# Redesigning a minibinder against an Actinomycetes I36 protein

The target was a peptidase inhibitor family I36 protein from Actinomycetes.

Target sequence: MEMIFMKHAIRKTLTSAAAVALLPLALPPGTANAAERSGDTARATRAAVDGLVAANPGAHITGVNTVQLANGVIATFAPNGGPCPWENLCIYDQPGTQGIQWNFYRCGFVNIGLSGWSDRIRSFINNQTSGTVAEFSNWNGRSWDVVGQSTAFEIQDPADPGIQTTDGLNPCLH

Starting binder sequence: MSREERAEKLMKAIMIALHMAGVTDEREAMRVYEREFRAAGFSDAEIEEHRPDFRDMFRKYLIKRARRAA

Computed backbone of the complex, before any changes:
Amino acid sequence: MEMIFMKHAIRKTLTSAAAVALLPLALPPGTANAAERSGDTARATRAAVDGLVAANPGAHITGVNTVQLANGVIATFAPNGGPCPWENLCIYDQPGTQGIQWNFYRCGFVNIGLSGWSDRIRSFINNQTSGTVAEFSNWNGRSWDVVGQSTAFEIQDPADPGIQTTDGLNPCLH
Amino acid sequence: MSREERAEKLMKAIMIALHMAGVTDEREAMRVYEREFRAAGFSDAEIEEHRPDFRDMFRKYLIKRARRAA
Repeated sequence: MEMIFMKHAIRKTLTSAAAVALLPLALPPGTANAAERSGDTARATRAAVDGLVAANPGAHITGVNTVQLANGVIATFAPNGGPCPWENLCIYDQPGTQGIQWNFYRCGFVNIGLSGWSDRIRSFINNQTSGTVAEFSNWNGRSWDVVGQSTAFEIQDPADPGIQTTDGLNPCLH
Repeated sequence: MSREERAEKLMKAIMIALHMAGVTDEREAMRVYEREFRAAGFSDAEIEEHRPDFRDMFRKYLIKRARRAA
């Protein structure tokens, strides 16, 4: 993570996914609740990665939160949100670039609709190299209709209404 | 990674952080830009070189943010 936290210039600490999201101390009294929530997070992560694999033939899980697709795309699930890494397209299920997110690295089509992400995008960050075009498509029952494109660098909060209906996406067109 | 690509990556990382923190004040944004570039080892000359690009990126972000809120 190369982003530096800026305590005095930013009122809210923004997490780097690697450094801040994993504060191992500061568990409050009632650690039984923390263990239960950790179990809920693990189940949500497992369901999300299993769903993406089921929706994308040839995909396989390469880590607890990571799916490698046959076309070379690497998808990373983040059940508790986080910043959008460099060279990624990041989709979020809440406005404000908040909530549950997927981060996609490299180019290729990704079916997200059958994995429970149909009509679920609410905001996104296109943090790929400048000029990189992400394409968002909806399945109309017969074919994929393009419902939007994003040229990096872009933050859409909220995402355009068409993009909120996305069933499949390509982080970068060749 | 080229020096130019490192600057691009950092400017975009700062923009994302400012967005997530809800910062809309340009003076605050530019103070953050300068501090983060200096912390990453960029020279005063490099900070001045990229300053207009970052300021333009932040102003365009604010315009788009305002349009989406309407």

All structures and binding effects described here were computed rather than measured.

## 1. M20R and M57L

The binder's Met20, on helix 1, lay against target Pro83, and its Met57, on helix 3, against target Phe153. Put simply, M20R with M57L was predicted to make the binder stick more tightly, and this became the working design.

The binder shifted, and its Arg20 hydrogen-bonded to the target's Thr97 side chain and the backbone of Gly82 and Thr97. Leu57 stayed on target Phe153. The new polar contacts may have helped, though neither change was tried alone.

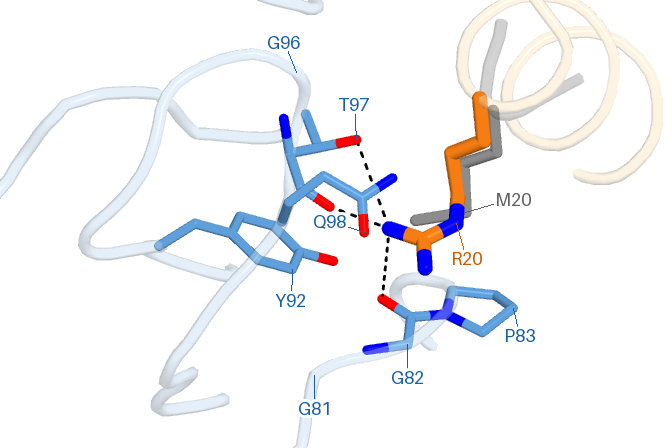
M20R, with the old side chain gray, the new one orange and target residues, including Gly82, Pro83 and Thr97, blue. Throughout, dashed lines are the polar contacts of just the one model drawn; only those that persist from model to model count as bonds in the text.

## 2. M15R

Met15, on binder helix 1, also rested on target Phe153. Predicted affinity after M15R fell sharply, and the change was dropped.

The variant could not be placed reliably on the target. I suspect a charged group was a poor substitute for methionine's nonpolar contact with the ring.

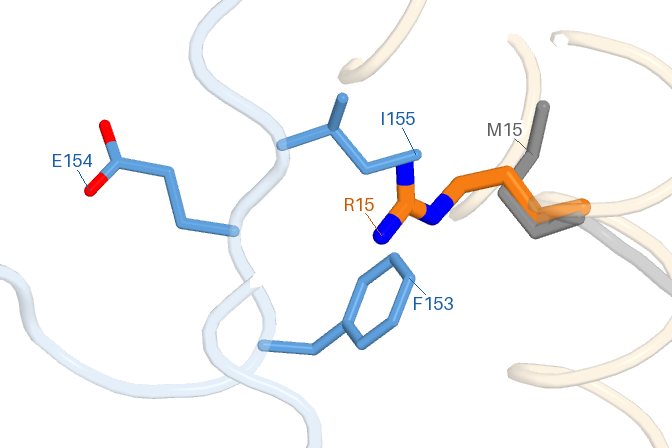
M15R laid onto the earlier design's pose, beside target Phe153, Glu154 and Ile155.

## 3. E8F and K9L

On binder helix 1, Glu8 and Lys9 both touched target Trp86, and the glutamate hydrogen-bonded to the backbone and side chain of target Ser130. The way I read the prediction, E8F with K9L was a large loss for binding, so neither was kept.

Leu9 still reached target Trp86, but Phe8 found no lasting contact. A phenyl ring cannot replace a carboxylate's hydrogen bonds, which offered a plausible explanation without clearing K9L.

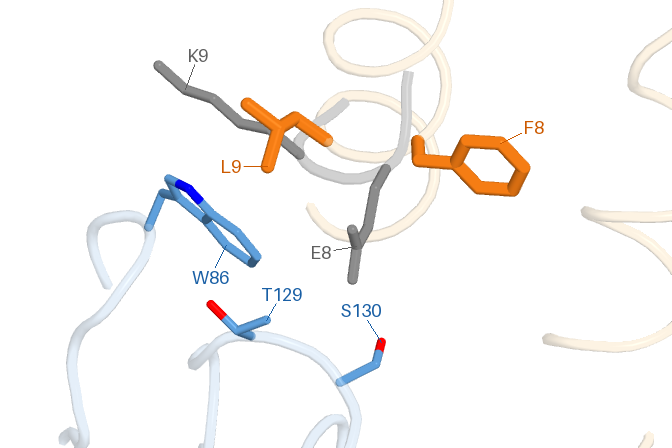
E8F and K9L near target Trp86, Thr129 and Ser130.

## 4. I16L

Ile16, on binder helix 1, nestled among the target's Pro83, Ile125, Asn127 and Phe153. The computed verdict on I16L was strongly detrimental, and isoleucine stayed.

Leu16 touched target Ile125, Phe153 and Ile155 but missed Pro83 and Asn127. The binder's His19 also stopped packing against target Thr97, and its Arg20 let go of target Gly82. Since these isomers are similarly hydrophobic, the position of the branch probably mattered.

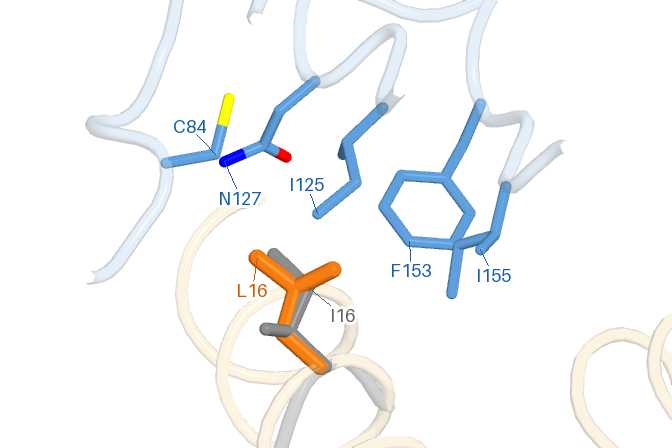
I16L among target Ile125, Asn127, Phe153 and Ile155, with the old binder laid onto the new pose.

## 5. I63V

Ile63, on binder helix 3, had no persistent contact with the target. In this binder, I63V did not appreciably alter predicted binding, and it was not adopted.

Val63 made no persistent contact either, so removing a methyl group presumably left the interface undisturbed.

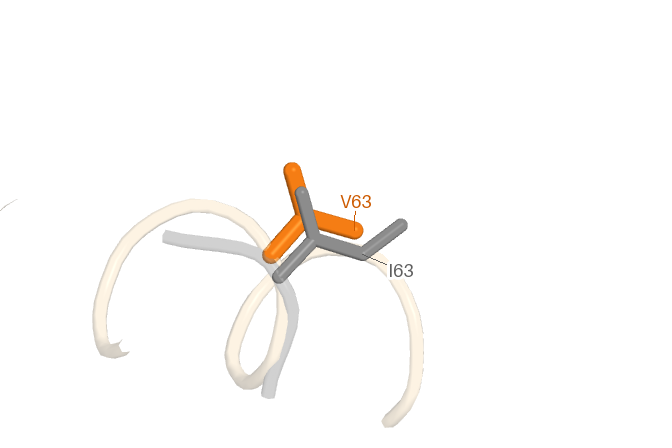
I63V, with no target residue close enough to draw.

## 6. R20W and L57E

The binder's Arg20 bonded to target Gly82 and Thr97, while its Leu57 leaned on target Phe153. By prediction, R20W with L57E left the binder holding less tightly, and the working design stood.

In a shifted pose, Trp20 touched target Lys7, Gly82 and Pro83 and bonded to the Thr97 side chain, but the backbone hydrogen bonds were gone. Glu57 put a charge beside target Phe153. Either could have been costly.

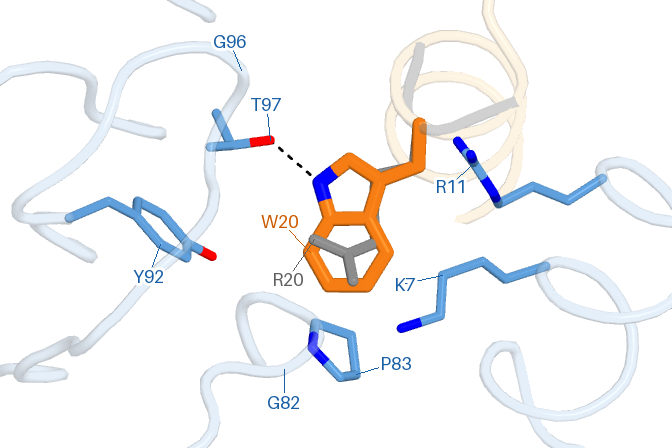
R20W near target Lys7, Gly82, Pro83 and Thr97, with the old binder laid onto the new pose.

## 7. R20H and L57T

This variant again replaced the binder's Arg20, at target Gly82 and Thr97, and its Leu57, at target Phe153. In short, R20H with L57T made the modelled binder stick less tightly, and both were discarded.

The pose moved. His20 bonded only to the side chain of target Thr97, and Thr57 merely grazed target Phe153. Both replacements may have lacked the necessary reach.

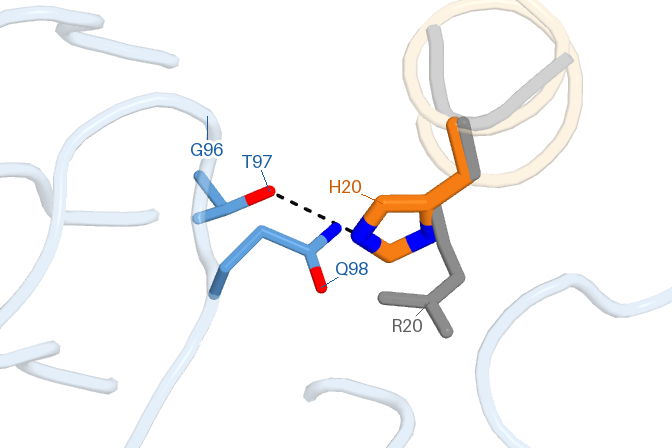
R20H beside target Gly96, Thr97 and Gln98, with the old binder laid onto the new pose.

## 8. K9Q and L57Q

The binder's Lys9 lay along target Trp86, and its Leu57 met target Phe153. Expected affinity after K9Q and L57Q was reduced, leaving the working design as it was.

Gln9 retained the contact with target Trp86, but the binder shifted, with Gln57 only brushing target Phe153 and binder Tyr61 leaving target Ile155. This again suggested that position 57 preferred a nonpolar side chain, although K9Q could have contributed.

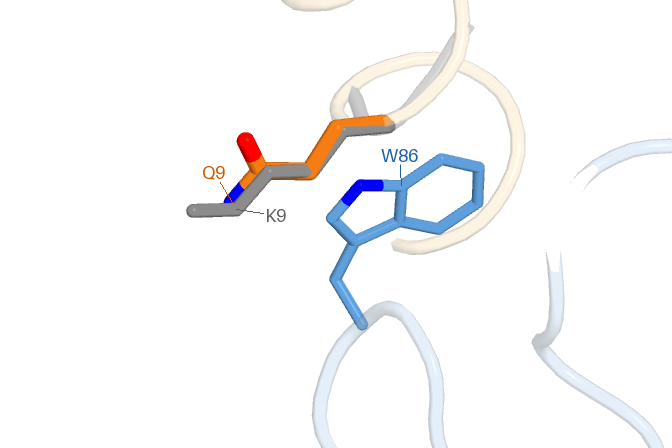
K9Q beside target Trp86, with the old binder laid onto the new pose.

## 9. E5R and E8W

Glu5, on binder helix 1, hydrogen-bonded to target Trp86 but sat near the like charge of target Glu87. Binder Glu8 engaged target Trp86 and Ser130. As I saw it, E5R with E8W was a major predicted loss for binding, and neither carried forward.

Arg5 formed a salt bridge with target Glu87, whereas Trp8 had no stable partner on the target. Better charge pairing apparently could not offset losing the glutamate's contacts at position 8.

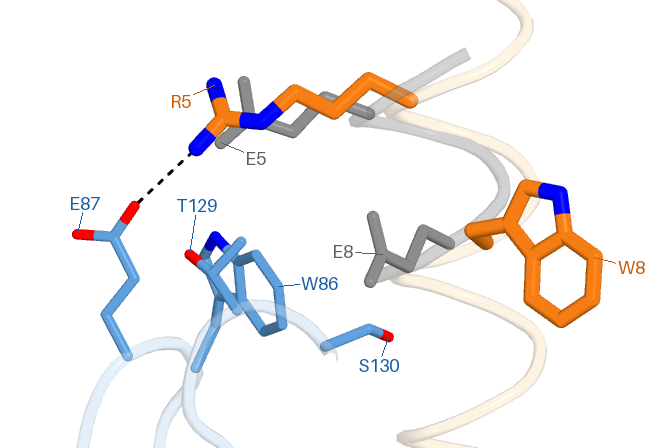
E5R and E8W near target Trp86, Glu87 and Ser130.

## 10. R20Y and R68L

Binder Arg20 bridged target Gly82 and Thr97. Arg68, on binder helix 3, formed salt bridges with target Glu154 and Asp160, touched Gln156 and bonded to the Pro158 backbone. The computed verdict on R20Y with R68L was beneficial, making this the working design.

Tyr20 preserved the hydrogen bonds to target Gly82 and Thr97 while lying against Pro83 and Thr97. Leu68 gave up the salt bridges and settled against target Gln156, Asp157, Pro158 and Asp160. Exposed salt bridges often contribute little, so added packing at either position may have outweighed them.

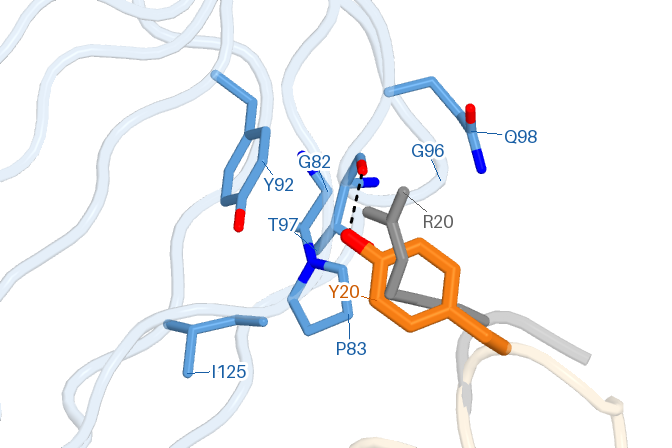
R20Y among target Gly82, Pro83, Tyr92 and Thr97.

## 11. K12Q

Lys12, on binder helix 1, touched the target's Trp86 and Phe153 and hydrogen-bonded to its Ser130 and Gln128 backbone. In this binder, K12Q boosted predicted binding and joined the working design.

Gln12 kept the aromatic contacts and the backbone bond, trading target Ser130 for Asn127. A neutral amide that can both donate and accept probably suited this loop better. The gain came even though binder Glu8 lost its bond to the target's Ser130 side chain, and binder Tyr20 its bond to target Gly82.

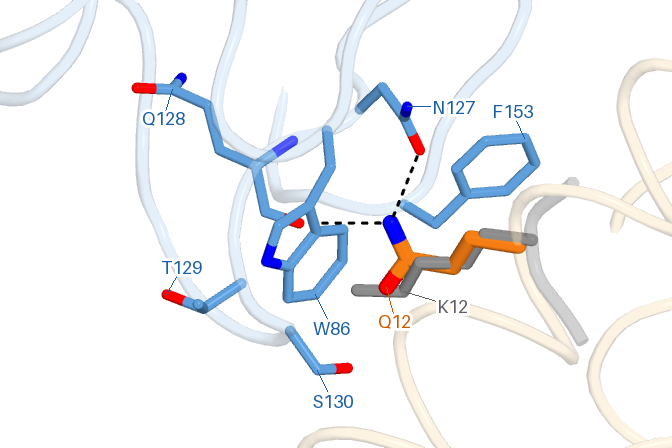
K12Q among target Trp86, Asn127, Gln128, Ser130 and Phe153.

## 12. K9I and Y20V

The binder's Lys9 contacted target Trp86, while its Tyr20 rested against and hydrogen-bonded to target Thr97. K9I with Y20V was expected to leave the binder attached less tightly, and the pair was set aside.

Ile9 still met target Trp86, but in the altered pose Val20 only skimmed target Phe5. Valine is short and has no hydroxyl, so losing the hold on target Thr97 seemed the likelier cause.

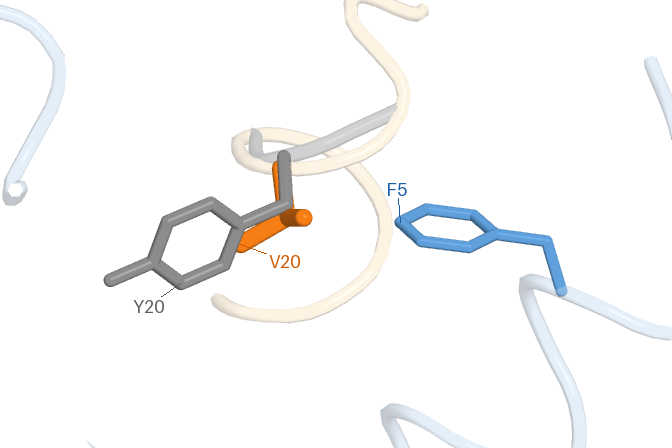
Y20V near target Phe5, with the old binder laid onto the new pose.

## 13. E8I and M15A

Binder Glu8 touched target Trp86 and Ser130, bonding to the latter's backbone, and binder Met15 lay on target Phe153. Put simply, E8I with M15A was predicted to make the binder stick far less tightly, and neither was retained.

No dependable pose emerged, so contacts could not explain the result. Removing a hydrogen-bond acceptor, trimming a hydrophobic side chain, or both might have been responsible.

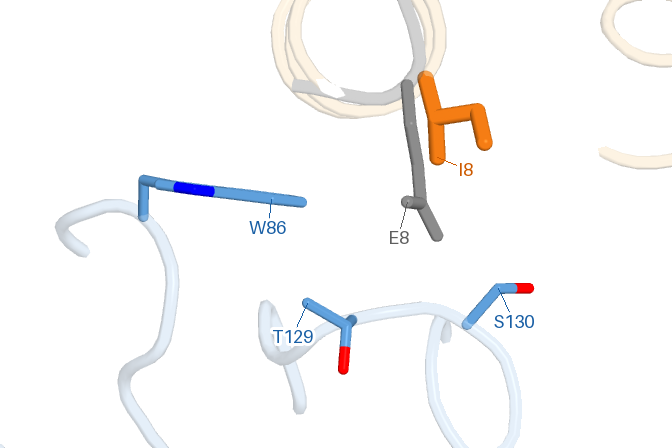
E8I laid onto the earlier design's pose, near target Trp86, Thr129 and Ser130.

## 14. E8Y and K64Y

Binder Glu8 held target Trp86 and Ser130, while Lys64, on binder helix 3, formed a salt bridge with target Glu154 and touched Gln156. Modelled affinity after E8Y and K64Y was greatly reduced, and the working design remained.

Tyr8 scarcely reached target Trp86, and binder Gln12 lost that contact. Tyr64 stayed against target Gln156 and exchanged the salt bridge for a bond to the target's Pro158 backbone. The drop resembled earlier ones involving position 8, though both changes may have hurt.

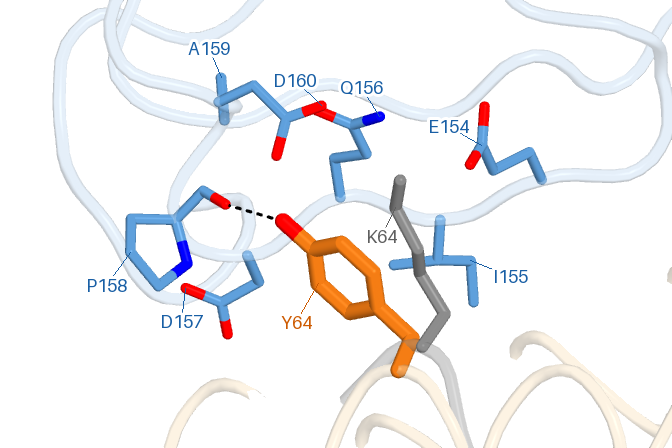
K64Y beside target Glu154, Gln156 and Pro158.

## 15. E8K and Y61N

Binder Glu8 sat against target Trp86 and Ser130, and Tyr61, on binder helix 3, against target Ile155. The way I read it, E8K with Y61N was a predicted loss for binding, and it was not kept.

Lys8 made only glancing contact with target Trp86, while Asn61 replaced packing with a hydrogen bond to the backbone of target Ile155. That bond presumably did not repay the lost contacts.

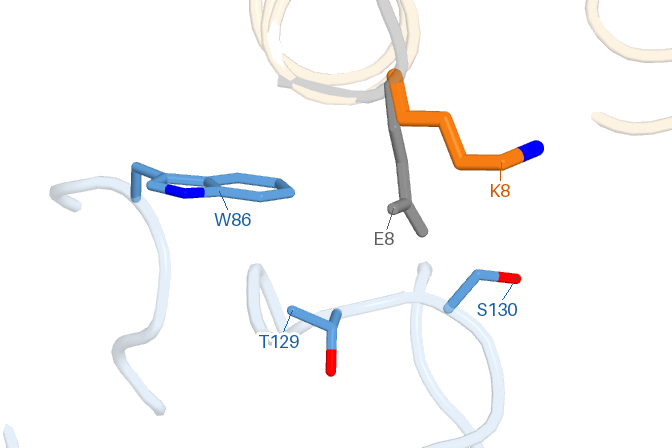
E8K near target Trp86, Thr129 and Ser130.

## The final design and what the target wanted

The best design carried K12Q, M20Y, M57L and R68L. It had a confidently modelled interface and was predicted to bind far better than the starting binder.

Final binder sequence: MSREERAEKLMQAIMIALHYAGVTDEREAMRVYEREFRAAGFSDAEIEEHRPDFRDLFRKYLIKRARLAA

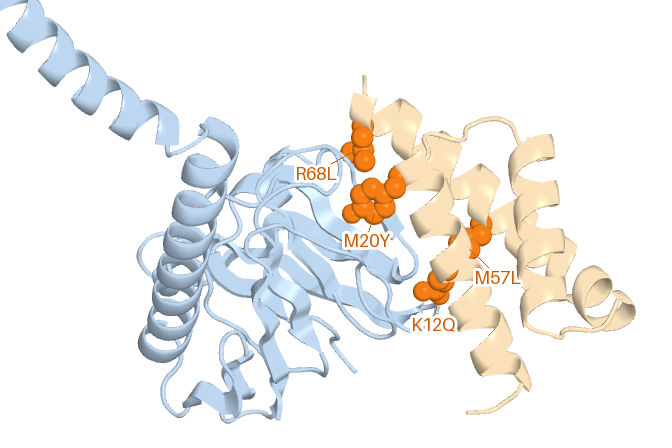
The final complex, with the target pale blue, the binder pale orange and side chains differing from the start as orange spheres.

On binder helix 1, the predictions favored glutamine at 12 for target Asn127 and Gln128, methionine at 15 for Phe153, and isoleucine at 16 for Ile125, Asn127 and Phe153. Single changes supported each of these preferences.

The remaining preferences came from paired changes and were less certain. They pointed to glutamate at binder position 8 for target Trp86 and Ser130, and a long hydrogen-bonding side chain at 20, such as tyrosine, that reached the target's Thr97 backbone. On binder helix 3, the favored arrangement placed Leu57, Tyr61 and Leu68 along the target's stretch from Phe153 to Asp160, with binder Lys64 opposite target Glu154.

The predictions argued against arginine at binder position 15, leucine at 16, short side chains at 20 and polar ones at 57. They also argued for leaving the binder's Glu8 alone, since every variant that replaced it fared worse, even when it gained a salt bridge or hydrogen bond elsewhere.